# Reshaping a minibinder against a transporting ATPase

The target is a transporting ATPase from Gammaproteobacteria, or possibly one domain of it: MSCITTIHSAAVLVELFNQCFLDSEYNTCLEGQGEEPIYLPRGGGRDVNTIVFTQDYFSSALHEVSHWCIAGPQRLAQVDYGYWYAPDGRSAAQQALFEKVEVKPQALEWIFHKACACRFRVSADNLMAGMGASSAFKRAILAQVHAYCATGLQARAKHFAAALARYFGGENYLDADAYSPQELDSFA

The starting design is a 67-residue minibinder with three helices: FMSEEERIRELKKQLEAWLEEKRRRGKEDSEDFAEVVKEYAEVKKAEAQGADPKYILDMLKLMARLL

The site has two main parts. A target helix presents greasy L97, F98 and V101, flanked by polar Q94 and positively charged K100 and K104. Nearby, a stretch that is largely loop offers polar Q74, R75, Q78 and D80, then aromatic Y81, Y83, W84 and Y85.

At the start, the binder's first helix meets target Q74 and Q78, its second faces the lysines, and its third spans both parts of the site. All structures and binding outcomes here are computed predictions, with no assay behind them.

## S3→T and L67→M

Q: True or false: the variant with S3→T and L67→M is predicted to bind about as well as the starting design?

A: False; it is predicted to bind better. Binder position 3 makes no lasting target contact with either side chain, and M67 keeps the backbone hydrogen bond that L67 makes to target G72. Elsewhere, binder Q14 gains a hydrogen bond to target Q78, but contacts at the replaced positions don't explain the gain. This variant becomes the running best.

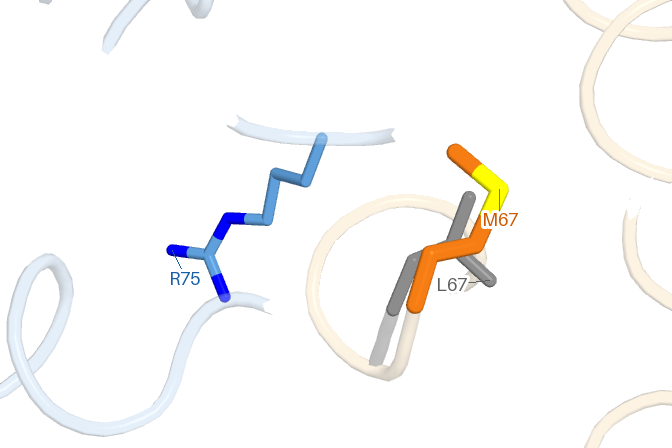
L67→M near target R75, with the old side chain gray, the new one orange and target residues blue. Only one of the repeated predictions is pictured each time, with dashes for its possible hydrogen bonds; some don't hold up in repeat predictions, and the text doesn't count them.

## K27→M

Q: Might the K27→M variant be expected to bind the target more poorly?

A: No; binding should be similar. Position 27 sits in a binder loop, where neither lysine nor methionine holds on to the target. The running best keeps K27.

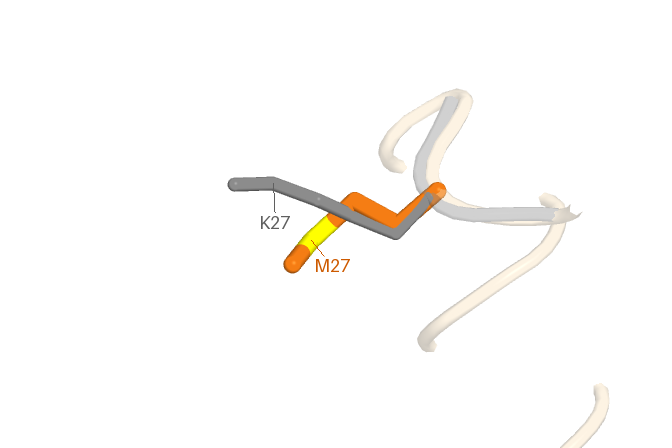
K27→M, with the old binder laid onto the new pose and no target residue close enough to draw.

## E35→Q and Y55→D

Q: In your opinion, do E35→Q and Y55→D push predicted affinity up or down?

A: Far down. In the running best, E35 on helix 2 lies against target L97 and forms a salt bridge with K100, while Y55 on helix 3 rests on target Q94. The variant neutralizes the first and swaps the second's ring for a short acid. It cannot be placed reliably on the target, leaving no new contacts to interpret, and is dropped.

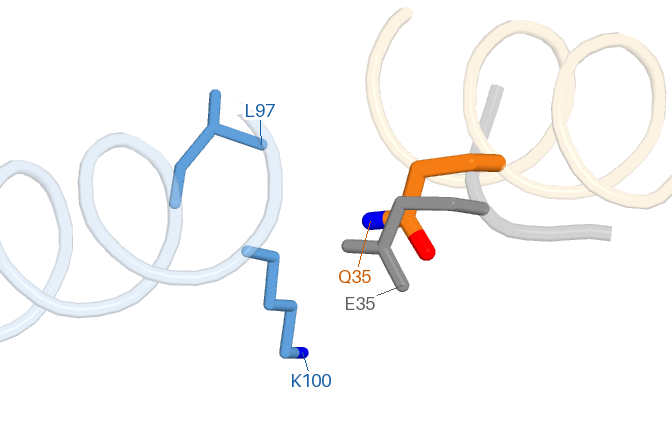
E35→Q with target L97 and K100.

## R7→M and E35→L

Q: Claim: the variant with R7→M and E35→L matches the running best in predicted binding. True or false?

A: False; it should bind better. Binder L35 gives up the salt bridge but still lies against target L97 and K100, plausibly because leucine suits both another leucine and the hydrocarbon stem of a lysine. On helix 1, R7 touches target Y81, whereas M7 finds no stable partner. Neither replacement is tested alone, and both carry forward.

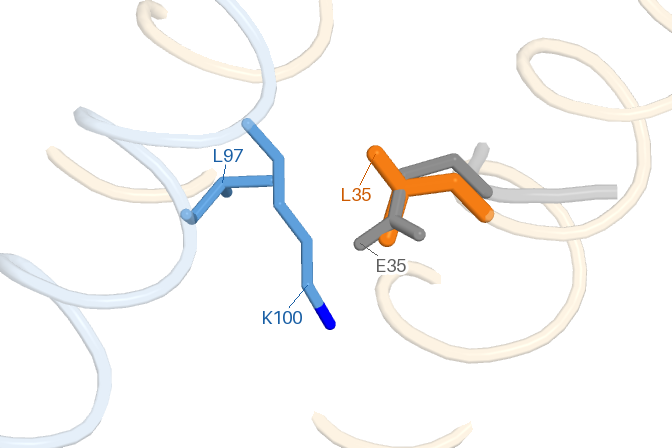
E35→L with target L97 and K100.

## L66→A

Q: Would you expect poorer binding from the L66→A variant?

A: Yes, poorer binding is expected. L66, at the end of binder helix 3, nestles against target V101. Alanine loses that contact, and binder R65 also stops leaning on target R75. A methyl group is probably too short to cover this hydrophobic spot, so L66 stays.

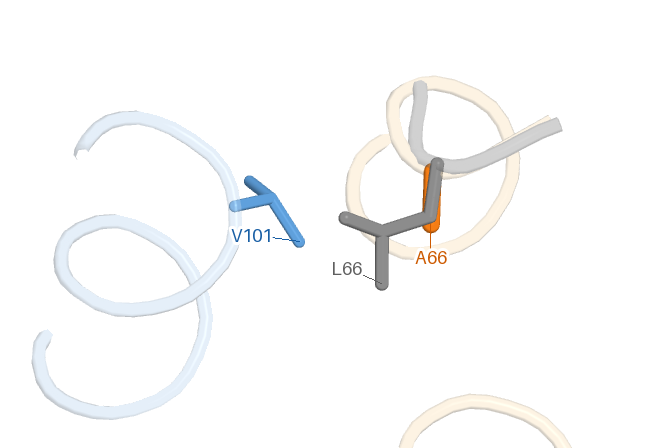
L66→A with target V101.

## E10→K and E39→R

Q: Which way do you think E10→K and E39→R move predicted affinity?

A: Down. Binder position 10 on helix 1 only grazes target Q78 either way, and position 39 on helix 2 stays against target L97. Binder K38 is no longer close to the like-charged target K100, so the contacts offer little explanation. Turning two acids into bases may be unwelcome near a lysine-bearing helix. Neither is kept.

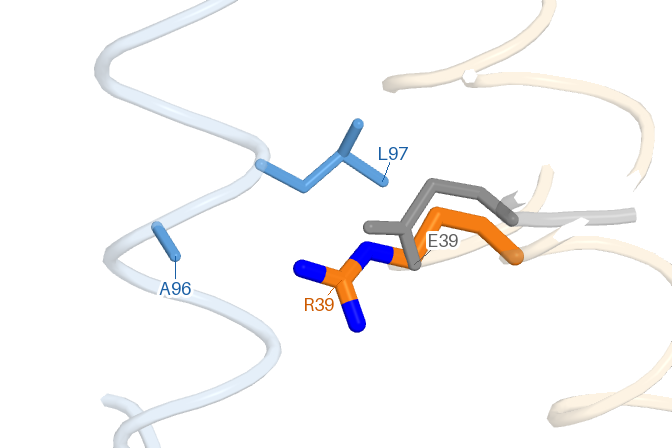
E39→R with target A96 and L97.

## Y55→K and R65→S

Q: True or false: Y55→K with R65→S leaves predicted binding about the same?

A: False; predicted binding is far worse, with no trustworthy bound arrangement. Both residues sit on binder helix 3. In the running best, Y55 touches target Q94, while R65 hydrogen-bonds to target H67, makes a backbone hydrogen bond with R75 and pairs with acidic D80. Serine has neither arginine's reach nor its charge, a likely cost, though K55 may contribute. The variant is discarded.

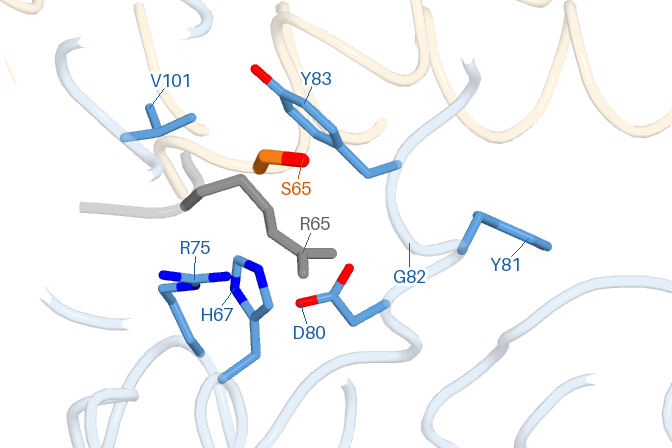
R65→S among target residues including H67, R75, D80 and Y83.

## Q14→R, Y55→E and D58→G

Q: Might the variant with Q14→R, Y55→E and D58→G be expected to bind more poorly?

A: No; it should bind better. On helix 1, R14 stays against target Q78, trades glutamine's hydrogen bond there for one to the V79 backbone, and reaches W84. On helix 3, where tyrosine simply rests on target Q94, E55 hydrogen-bonds to both Q94 and S91. Binder G58 loses aspartate's contact with target W84 and merely brushes Q94.

Binder R65 also shifts, leaving target H67 and gaining a salt bridge to E102. The new polar contacts may drive the gain, but no single replacement can be credited. All three join the running best.

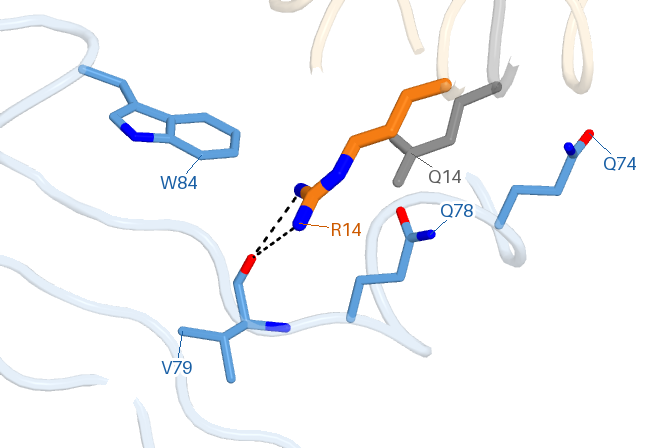
Q14→R with target Q74, Q78, V79 and W84.

## L62→F and L66→H

Q: What is your view: do L62→F and L66→H raise or lower predicted affinity?

A: They lower it sharply, and the modelled variant has no dependable position on the target. These helix 3 leucines cover the greasy patch, L62 meeting target Q94, L97 and F98, and L66 meeting V101. A rigid phenyl ring may crowd the first spot, and histidine may be too polar for the second. Both leucines remain.

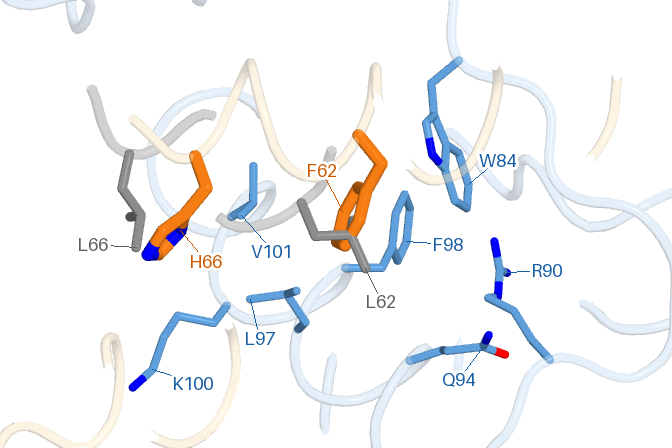
L62→F and L66→H with target residues including Q94, L97, F98 and V101.

## R14→M and A17→K

Q: Claim: the variant with R14→M and A17→K should bind about as well as the running best. True or false?

A: False; it is predicted to bind worse. On helix 1, M14 still touches target Q78 and makes a backbone hydrogen bond with Q74, but loses arginine's hold on V79 and W84. Binder K17 presses against target Q74, which alanine hardly reaches. Methionine's side chain cannot donate a hydrogen bond, which may explain the decline. The pair is set aside.

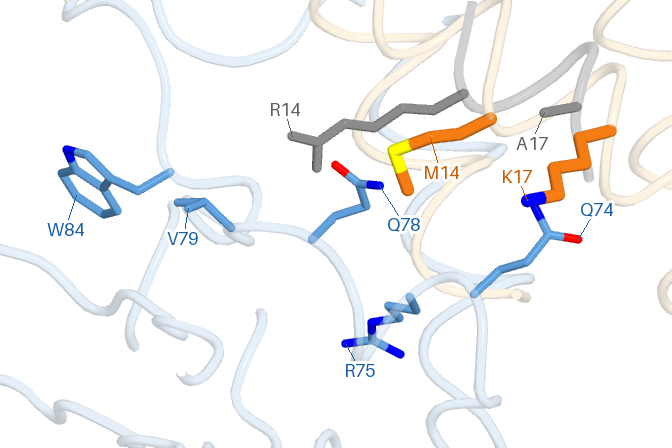
R14→M and A17→K with target Q74, R75, Q78, V79 and W84.

## E4→D and K61→V

Q: Should we expect weaker binding with E4→D and K61→V?

A: No; stronger binding is expected. Position 4 on helix 1 has no persistent target contact before or after. On helix 3, V61 loses lysine's hydrogen bond to the target W84 backbone but stays against that residue, while binder M67 slips off target R75. Compact, hydrophobic valine may suit the aromatic loop, although the contacts show no obvious gain. Both replacements carry forward.

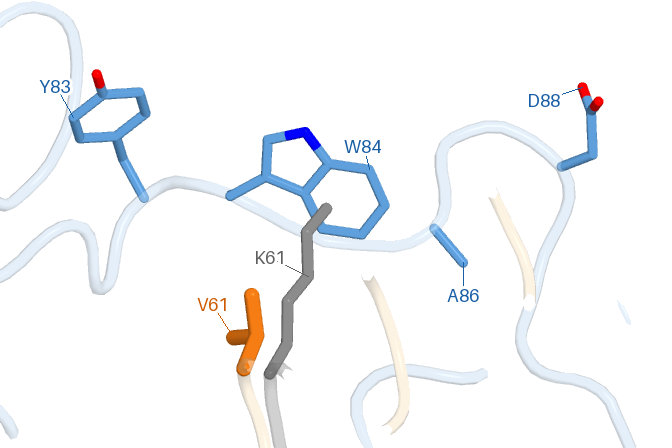
K61→V with target Y83, W84, A86 and D88.

## A17→K and L57→W

Q: Would you say A17→K and L57→W push predicted affinity up or down?

A: Down. Binder K17 only skims target Q74 here, as alanine does. On helix 3, W57 reaches target W84, whereas leucine has no regular partner. That added contact leaves the loss unexplained, a reminder that touching more of the target need not help. The running best is unchanged.

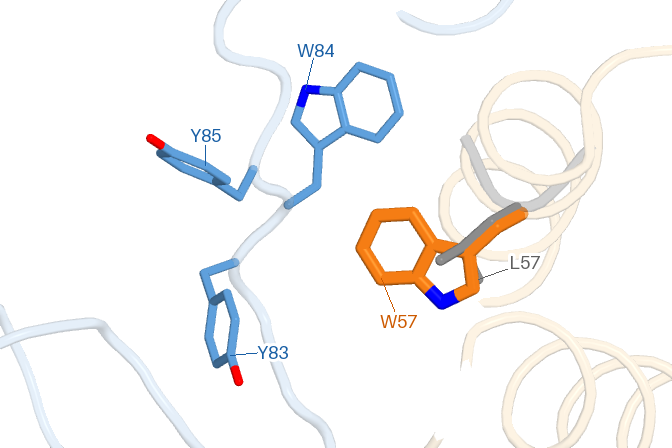
L57→W with target Y83, W84 and Y85.

## D32→W and M63→G

Q: True or false: the variant with D32→W and M63→G roughly equals the running best in predicted binding?

A: False; it should bind far worse, and no convincing complex emerges. Binder D32 on helix 2 and M63 on helix 3 only brush target K104 and L97, respectively, so lost contacts explain little. Glycine may destabilize helix 3, or bulky tryptophan may fit badly near the target's lysines. Neither is adopted.

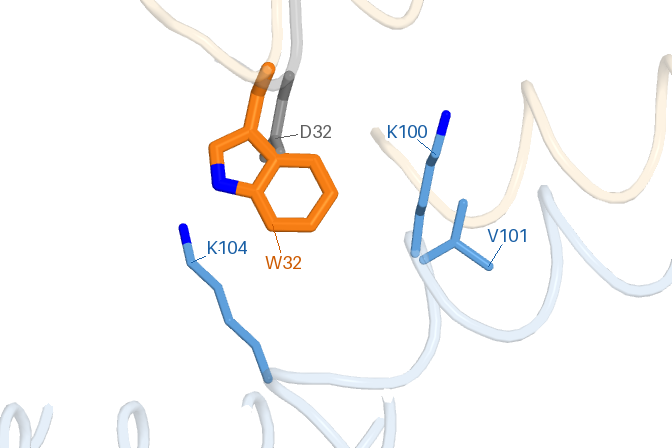
D32→W, with the variant laid onto the earlier design's pose beside target K100, V101 and K104.

## D4→L and E10→T

Q: Might D4→L with E10→T be expected to weaken binding?

A: Yes, much poorer binding is expected. Neither helix 1 position holds the target before or after, yet the binder shifts. Its W18 no longer rests on target Q74 and its E55 loses the hydrogen bond to target S91, while new contacts form elsewhere. The effect seems indirect, perhaps through helix stability or the removal of negative charge. D4 and E10 stay.

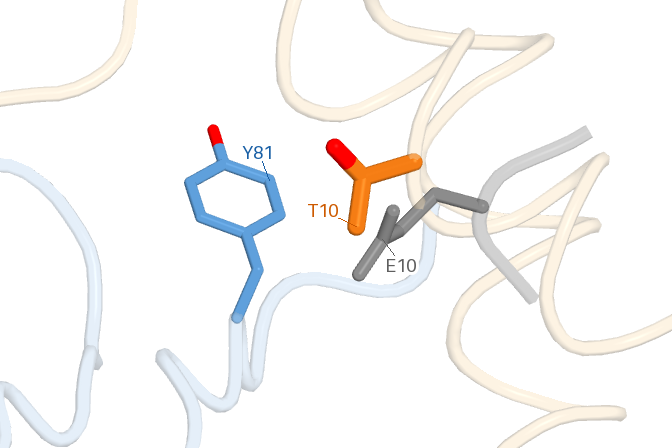
E10→T with target Y81.

## E39→L and M67→Q

Q: What is your guess for E39→L and M67→Q: predicted affinity up or down?

A: Down, by a lot. Binder position 39 moves from target L97 to Q94. At the binder's tail, Q67 hydrogen-bonds to target Q78, and the backbone link to G72 disappears. The whole binder shifts, with its L35 coming off target K100. Losing the tail's anchor may matter, though it could equally be a consequence of the shift. Both replacements are dropped.

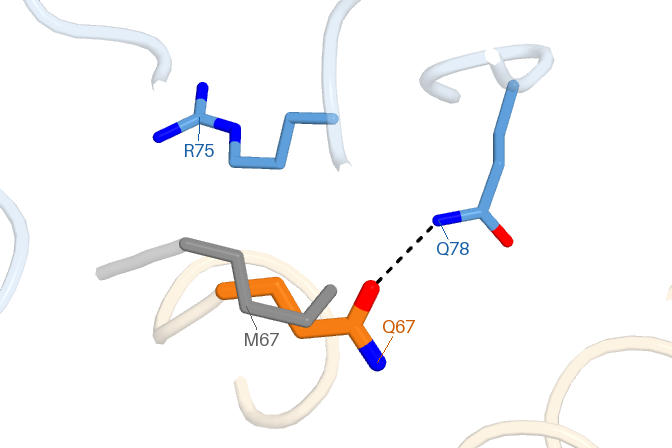
M67→Q with target R75 and Q78.

## R65→K

Q: Claim: the R65→K variant and the running best are predicted to bind about equally. True or false?

A: True, about equally. Binder K65 preserves the backbone hydrogen bond with target R75 and the contact with V101. Its salt bridge goes to target D80 instead of E102, and its charge sits near that of R75. Either long, positive side chain seems to serve. The running best keeps arginine.

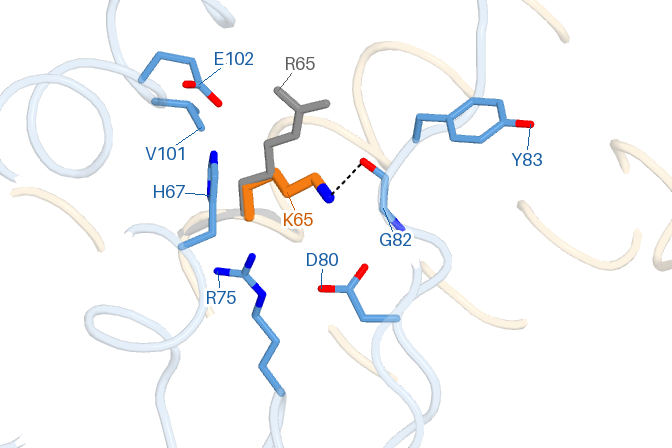
R65→K with target residues including R75, D80, V101 and E102.

## L62→I

Q: Is the L62→I variant expected to bind the target more poorly?

A: No; it should bind better. Binder I62 keeps leucine's contacts with target Q94, L97 and F98 and adds Y83 and V101. Binder M2 and M7 also engage target Y85, and binder V61 meets target Y83. Isoleucine is the same size as leucine but branches closer to the backbone, suggesting a better match of shape. It enters the running best.

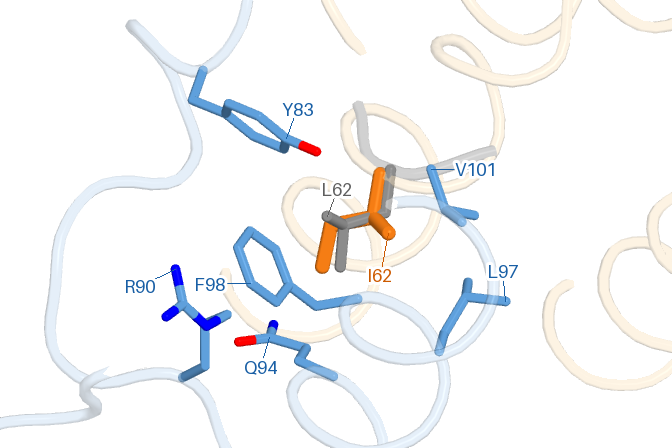
L62→I with target Y83, R90, Q94, L97, F98 and V101.

## E55→Y, L66→E and M67→L

Q: Do you think E55→Y, L66→E and M67→L send predicted affinity up or down?

A: Steeply down. Binder Y55 lies against target A93 and Q94 but loses glutamate's side-chain hydrogen bonds to S91 and Q94. Binder E66 still meets target V101, now putting a charge against a hydrophobic residue, and L67 keeps methionine's contacts. The first two changes look the likelier causes, though none is isolated. The variant is discarded.

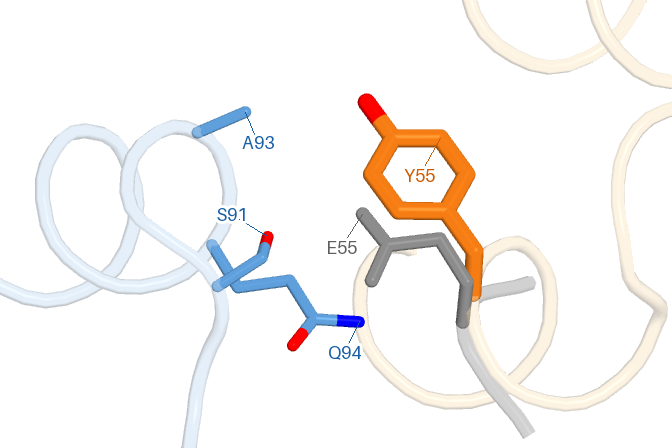
E55→Y with target S91, A93 and Q94.

## The resulting design

The overall best is the L62→I variant: FMTDEEMIRELKKRLEAWLEEKRRRGKEDSEDFALVVKEYAEVKKAEAQGADPKEILGMLVIMARLM

It also carries S3→T, E4→D, R7→M, Q14→R, E35→L, Y55→E, D58→G, K61→V and L67→M. It is predicted to bind far better than the start, and its interface is modelled with confidence.

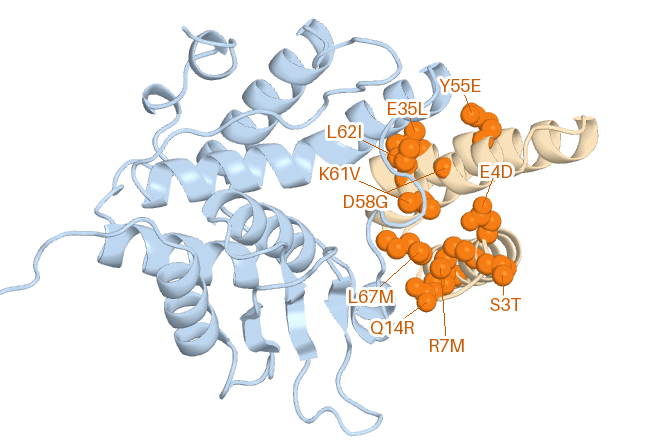
The whole final complex, with the target pale blue, the binder pale orange and side chains that differ from the start as orange spheres.

## What this target wants

The predictions favor aliphatic side chains on binder helix 3 over target L97, F98 and V101. The cleanest evidence comes from single replacements: isoleucine beats leucine at 62, and leucine beats alanine at 66. Binder L35 and M59 extend that cover, while M7 and V61 meet the target's aromatic loop.

Around this core, they favor well-placed polar groups. Binder R14 hydrogen-bonds to target Q78 and V79, and binder E55 to target S91 and Q94, though both arrive in the same variant. Binder position 65 accepts arginine or lysine within reach of target D80 or E102, and the tail's backbone holds target G72.

The predictions disfavor variants that put a ring at binder position 62, a small or polar residue at 66, serine at 65 or glycine at 63, or that remove the acids at 4, 10, 32 and 39. Most of these warnings come from combined replacements, so they are reasons for caution at each position rather than firm rules.